Side-chain swaps in a minibinder against thioredoxin

Target, thioredoxin from Oceanispirochaeta: MTDLKDMQEIQDLMSSDGFHLFYLSRPACGVCTAVKEKVLVLLEDFPHIDSYYVNLDLVPEAAGQFSIFTIPAILLYVNGSEYVREARYLSITDLEHQIRRPYELAFNPS

Starting minibinder, 63 residues: QPSEISEELKEMERNFINIYRNNGGSRRVARLAYRELRRMKKFASEEERELVRAIESTFSALL

Structure prediction before any mutation:
Amino acid sequence: MTDLKDMQEIQDLMSSDGFHLFYLSRPACGVCTAVKEKVLVLLEDFPHIDSYYVNLDLVPEAAGQFSIFTIPAILLYVNGSEYVREARYLSITDLEHQIRRPYELAFNPS
Amino acid sequence: QPSEISEELKEMERNFINIYRNNGGSRRVARLAYRELRRMKKFASEEERELVRAIESTFSALL
Repeated sequence: MTDLKDMQEIQDLMSSDGFHLFYLSRPACGVCTAVKEKVLVLLEDFPHIDSYYVNLDLVPEAAGQFSIFTIPAILLYVNGSEYVREARYLSITDLEHQIRRPYELAFNPS
Repeated sequence: QPSEISEELKEMERNFINIYRNNGGSRRVARLAYRELRRMKKFASEEERELVRAIESTFSALL
């Protein structure tokens, strides 16, 4: 995951073409560490997804911009549109299913 | 003892209220919060059911 520290950089990536996954967390969130590790393992199956870590202590305005109510939060943007939104009580299995459908259409359309 | 999600429910409600006010009372913000509450509800204990209903009532009034 690439660390993002600037709201303008986040907004630029959010509106760009491709698959952009945002993982939003705070360092003090213990559960967030375990969930981040599971997401990193999951993303090994999706090499065309670029992933980003957003520290909400450093970029607090992102909570309002993304409407983040609990952490960790996971957003997938596909070609400028929000396709996946998961939060603290996410299922990794459900996340995978939500990602796989648009990913396969984009990179294995036959 | 209360389950560990009661503090998270209260924090989620506070974060929602702050974001909702700062976004001019957006129905989208309210709909997203209601969706997240429904997922958290599955982890609520019987003792937390009244808290969940109170938060649901708040969110429903804004939809």

The site runs from the target's G64 through a loop bearing F69 and T70, and takes in a neighbouring strand and loop from E82 to Y89. Two binder helices lie against it, mixing hydrophobic contacts with hydrogen bonds and salt bridges. All structures and binding effects here are computed predictions, plausible but unmeasured.

Every swap is in the binder. Each mutant is made from and compared with the baseline, the best design so far, and its swaps are dropped unless it becomes the new baseline.

1. What does E8I+M12S+R35M+R39H do? Result: It is predicted to weaken binding greatly. The mutant has no reliable pose, so only the old contacts offer clues. Binder E8 and R39 form salt bridges with target R88 and E86, and M12 rests on target F69 and T70. Losing these may outweigh any relief from moving R35's positive charge away from target R85.

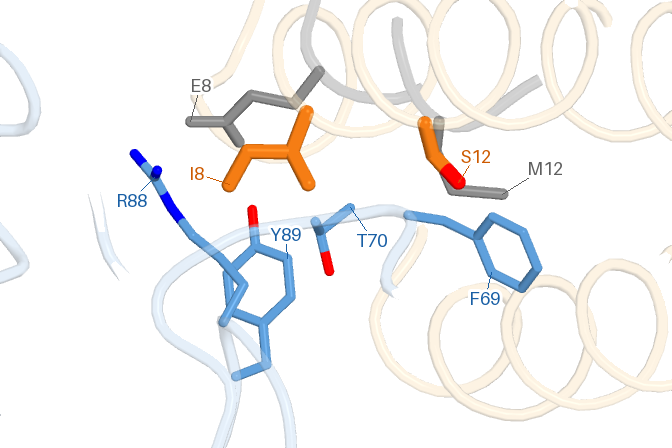
E8I+M12S beside target F69, T70, R88 and Y89, with old side chains gray, new ones orange and target residues blue. These views use one predicted model apiece and draw its polar contacts as dashes; the text follows the consensus of the predictions, so the two can differ.

2. How does M12V+L32N fare? Result: It is expected to be a much weaker binder. Binder M12 and L32 both lie against target F69, with L32 also touching target R85. A shorter valine and a polar asparagine probably cover the ring poorly, though the model cannot place this mutant with confidence.

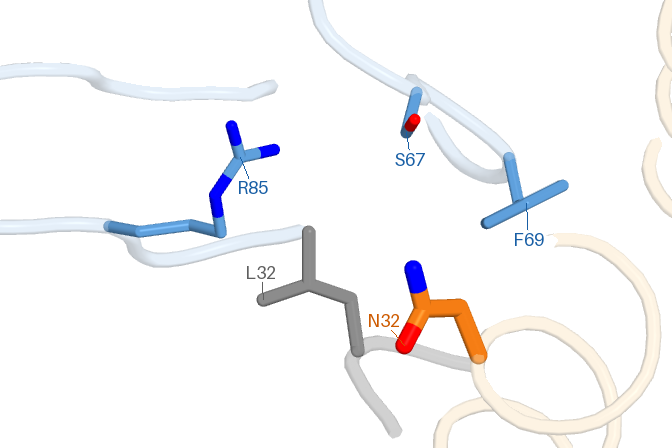
L32N with target S67, F69 and R85.

3. What follows from I5M+N15V+V29Q+E36L? Result: Predicted binding is sharply reduced, and the pose is uncertain. Binder N15 hydrogen-bonds to the backbone of target F69, and E36 to the side chain and backbone of target T70. Valine and leucine side chains can do neither, while glutamine puts a polar group where binder V29 meets F69.

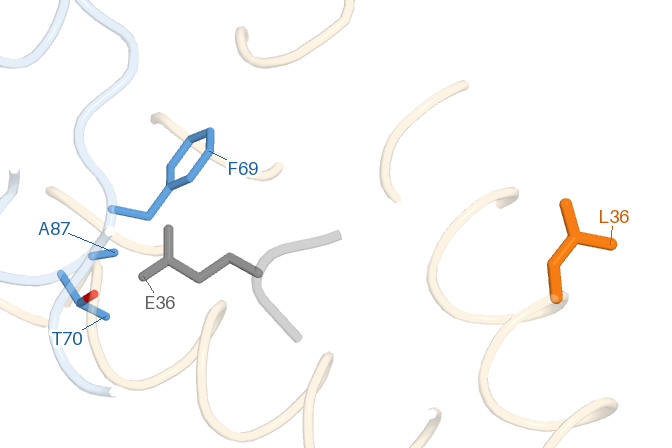
E36L laid onto the baseline pose, near target F69, T70 and A87.

4. What is the effect of M12R+F43E? Result: The mutant is far less likely to bind, by the model, and finds no dependable pose. Charges replace two hydrophobic binder contacts, M12 on target F69 and T70, and F43 on target Y89. Burying a charge against an aromatic ring can be costly because it must shed water.

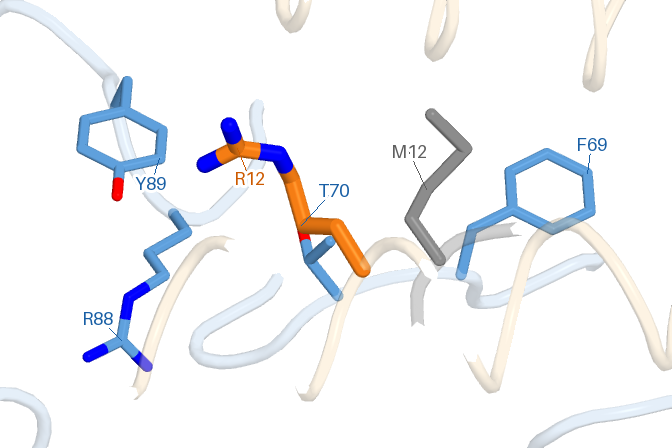
M12R laid onto the baseline pose, near target F69, T70, R88 and Y89.

5. How does F16Y+E36I compare? Result: Predicted binding falls steeply, with no clear placement on the target. Tyrosine adds a hydroxyl to the binder ring that meets target F69, and isoleucine gives up E36's hydrogen bonds to target T70. Either could be responsible.

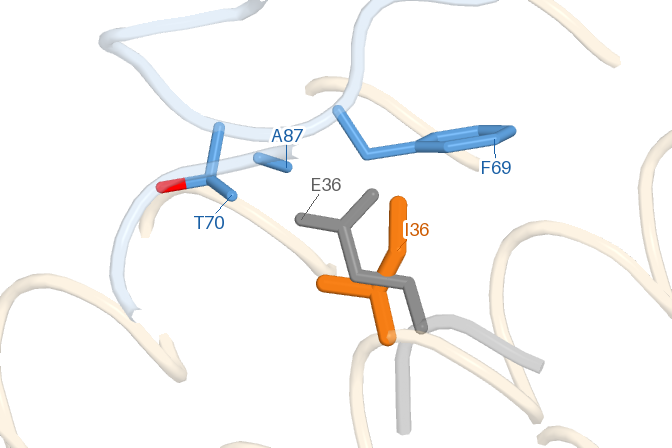
E36I with target F69, T70 and A87.

6. What happens with F16L+L32I? Result: The pair is predicted to weaken binding severely. Both binder positions contact target F69 in the baseline and both stay hydrophobic, yet no trustworthy pose emerges. Shape may matter as well as greasiness, since leucine lacks a flat ring and isoleucine branches close to the backbone.

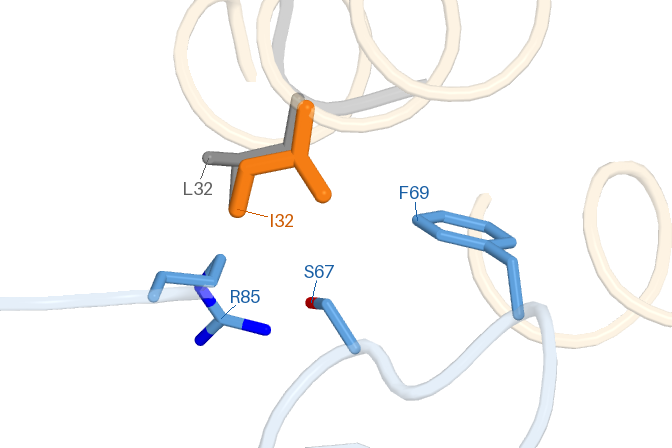
L32I with target S67, F69 and R85.

7. What does A33I+E36A change? Result: A far weaker binder is expected, and its position is unresolved. Binder A33 is small and already touches target F69, so isoleucine may crowd the ring. Alanine at 36 also cannot reproduce glutamate's reach across target F69, T70 and A87.

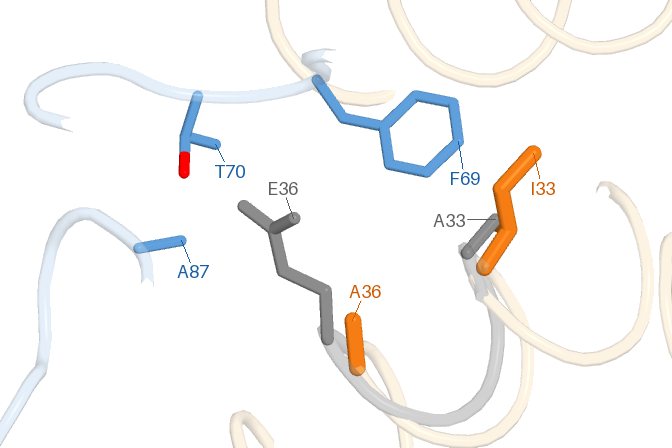
A33I+E36A laid onto the baseline pose, near target F69, T70 and A87.

8. How does I5H+N15L+F16M+E36A perform? Result: By the model, binding is much less likely, with no settled pose. The binder loses the N15 and E36 groups that hydrogen-bond to the target's F69–T70 loop, along with the F16 ring. Its contact with target Y89 at position 5 also turns more polar. The blame cannot be divided.

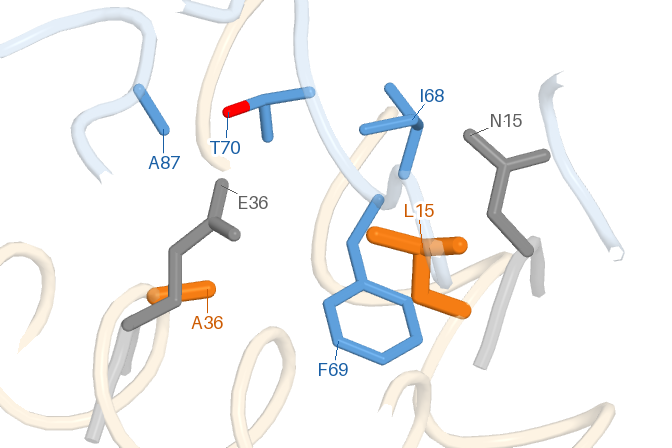
N15L+E36A laid onto the baseline pose, near target I68, F69, T70 and A87.

9. What comes of I19V+E36T? Result: Predicted binding is greatly reduced, and the model offers no firm pose. Binder I19 spans target G64, S67 and F69, and valine is a carbon smaller. Threonine can hydrogen-bond, but may be too short to reach target T70 as glutamate does.

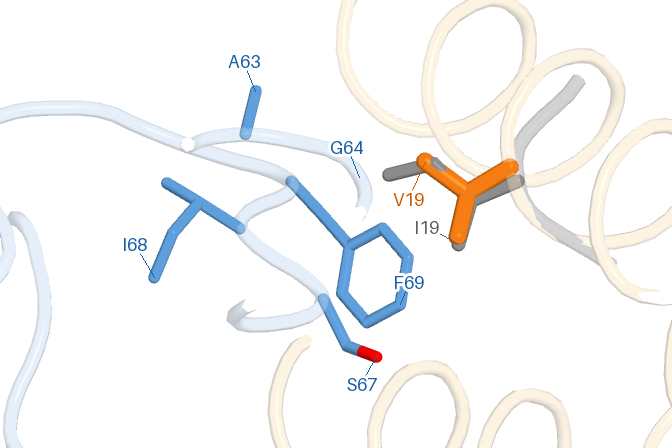
I19V with target A63, G64, S67, I68 and F69.

10. What does E8Q+L32E do? Result: It is predicted to weaken binding substantially, leaving the pose in doubt. Glutamine keeps binder E8's shape but not the charge that pairs with target R88. Glutamate at 32 might attract target R85, but it would also put a charge beside target F69.

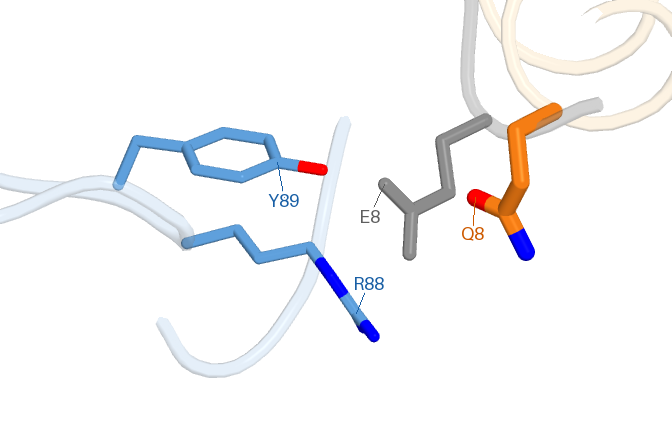
E8Q laid onto the baseline pose, near target R88 and Y89.

11. How does A33V+M40Y fare? Result: The mutant is expected to bind far more weakly and cannot be placed reliably. Both side chains grow, one against target F69 and the other where flexible binder M40 touches target T70 and Y89. Crowding is a reasonable guess.

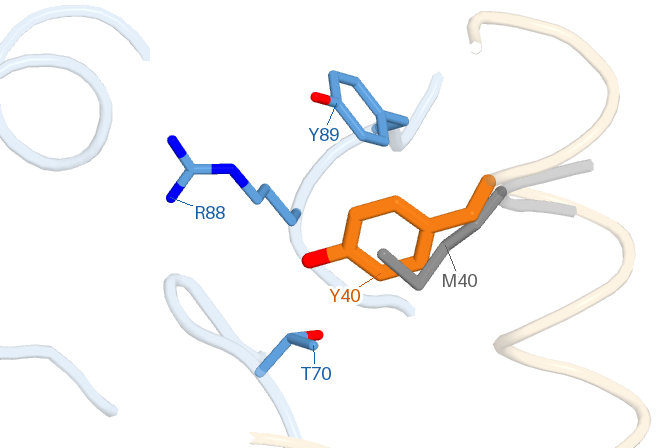
M40Y with target T70, R88 and Y89.

12. What is the effect of F16L+N23Y? Result: Predicted binding is reduced, and the pose is again uncertain. Binder N23 only grazes target G64, so it has little contact to lose. Removing the F16 ring from target F69, as in mutant 6, is a plausible cause, although tyrosine may also fit badly.

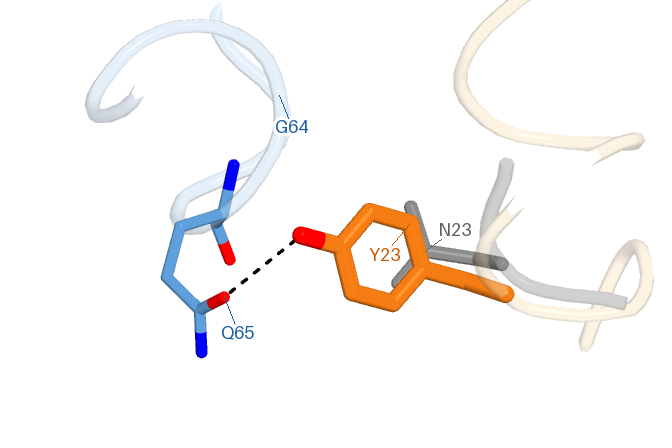
N23Y with target G64 and Q65.

13. What happens with I5L+N23K? Result: It is predicted to strengthen binding and becomes the baseline. Binder L5 keeps the contact with target Y89. Where asparagine only brushed the target, the longer lysine hydrogen-bonds to the backbone of G64 and Q65. Its amine suits backbone carbonyls and is the likelier source of the gain, though neither swap is tested alone.

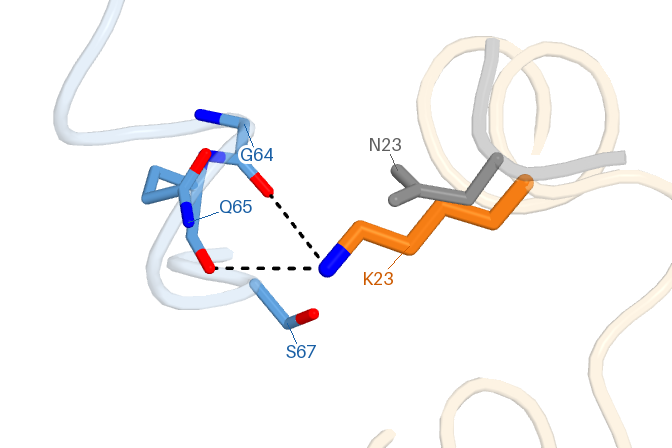
N23K with target G64, Q65 and S67.

14. How does L5F+M12V+F16V+V29L compare? Result: It is much less likely to bind, by the model, and has no credible pose. Binder positions 12 and 16 shrink while 29 grows, probably distorting the pocket around target F69. The larger residue at 5, which faces target Y89, cannot be judged separately.

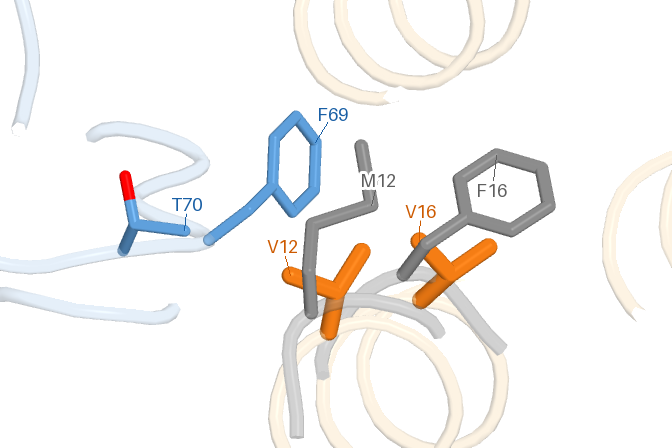
M12V+F16V with target F69 and T70.

15. What follows from M12S+N15D+V29K+R39H? Result: Predicted binding drops heavily, and no pose is dependable. Hydrophobic binder M12 and V29 give way to polar and charged groups beside target F69. Aspartate lacks N15's ability to donate a hydrogen bond, and mostly neutral histidine is a poor salt-bridge partner for target E86.

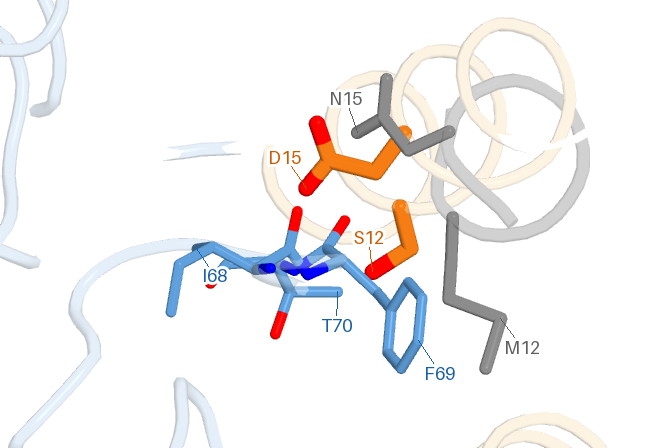
M12S+N15D laid onto the baseline pose, near target I68, F69 and T70.

16. What does M12F+R35K+E36D+F43H change? Result: It is expected to be a weaker binder. Binder F12 still meets target F69 and T70, H43 still meets target Y89, and K35 makes no lasting contact where arginine sat near target R85. The clearest loss is at 36, where the shorter aspartate only skims target F69, T70 and A87 and loses the hydrogen bonds.

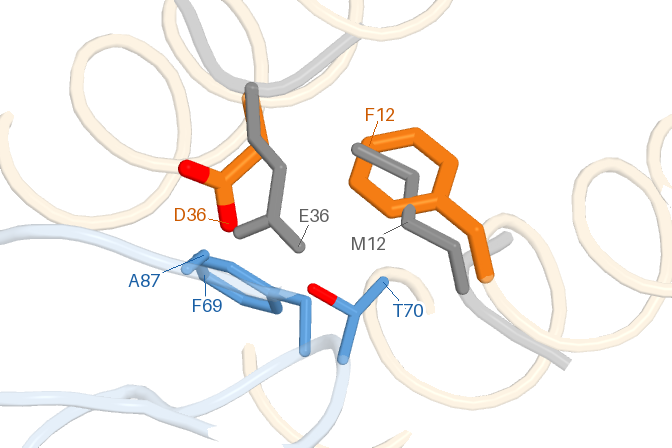
M12F+E36D with target F69, T70 and A87.

17. How does M12F+N22L perform? Result: Predicted binding is improved, making this the baseline. Binder F12 puts an aromatic ring against target F69 and T70, and L22 touches target G64 where asparagine had no stable contact. The added hydrophobic contact seems to outweigh two lost hydrogen bonds, from binder K23 and E36 to the backbones of target G64 and T70 respectively. This suggests that M12F was not the trouble in mutant 16.

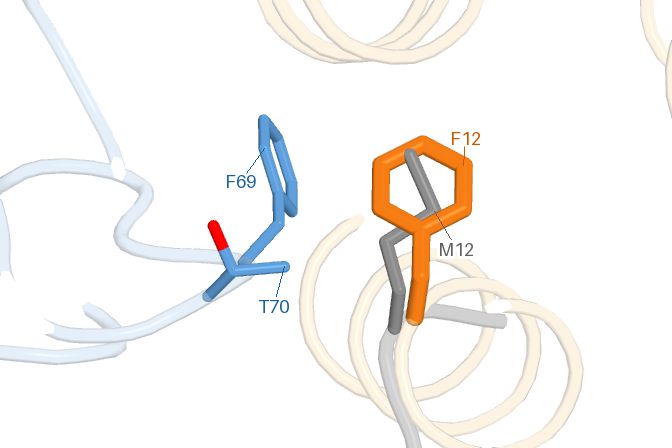
M12F with target F69 and T70.

18. What comes of Q1N+R27K+E36D+F43H? Result: It is predicted to weaken binding greatly. Binder positions 1 and 27 make no steady contact before or after, and H43 stays on target Y89. D36 again hardly reaches the loop and loses the bond to target T70. Binder N15 also stops packing against target F69, and K23 loses its bond to target Q65. E36D is the main suspect, but it is never separated from F43H.

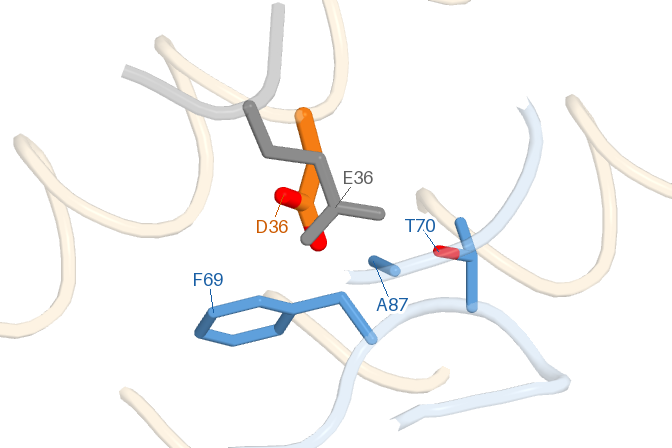
E36D with target F69, T70 and A87.

19. What does L5M+F16W+K23R+R39K do? Result: The mutant is expected to be a stronger binder and becomes the baseline. Binder M5 stays on target Y89, W16 on target F69, and R23 keeps the hydrogen bond to target Q65's backbone. K39 retains the salt bridge with target E86 but no longer touches Y89. Tryptophan's broader ring may cover F69 better, but such similar contacts do not explain the gain.

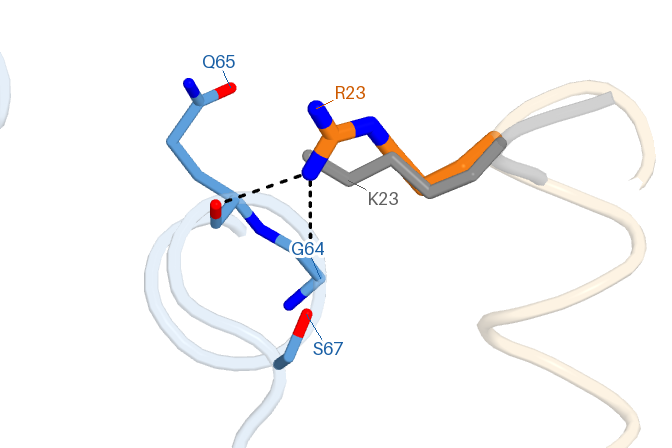
K23R with target G64, Q65 and S67.

Mutant 19 is the best design overall, with a confidently modelled interface and predicted binding far stronger than the start's. Relative to the start, it carries I5M+M12F+F16W+N22L+N23R+R39K.

Final sequence: QPSEMSEELKEFERNWINIYRLRGGSRRVARLAYRELRKMKKFASEEERELVRAIESTFSALL

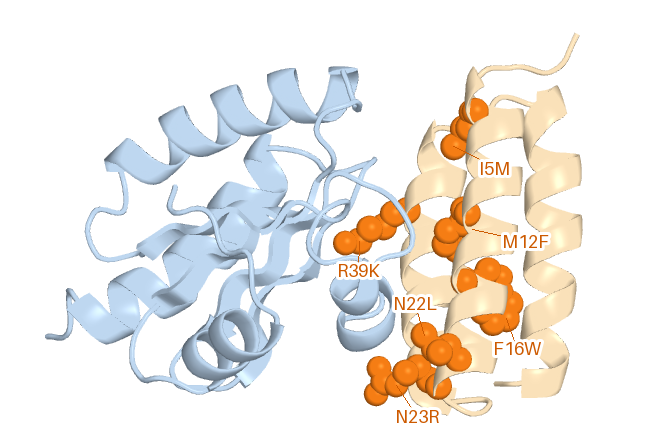
The final complex, with the target pale blue, the binder pale orange and side chains that differ from the start as orange spheres.

Above all, the predictions favor a fitted hydrophobic pocket around target F69: large aromatic residues at binder positions 12 and 16, supported by I19, V29, L32 and a small A33. Target Y89 takes a second hydrophobic group, M5, M40 and F43. L22 is carried along, though its contact with target G64 is not evident in the final model.

Around these, the predictions favor polar side chains with the right reach: binder N15 for the backbone of target F69, E36 for T70, and lysine or arginine at 23 for the backbone of Q65. Binder E8 pairs with target R88, and lysine or arginine at 39 with target E86.

Since swaps always come in groups, the cautions are inferences. The predictions argue against shortening or replacing binder E36, shrinking 12 or 16, enlarging 33, removing the salt bridges, or putting charges into the pocket around target F69.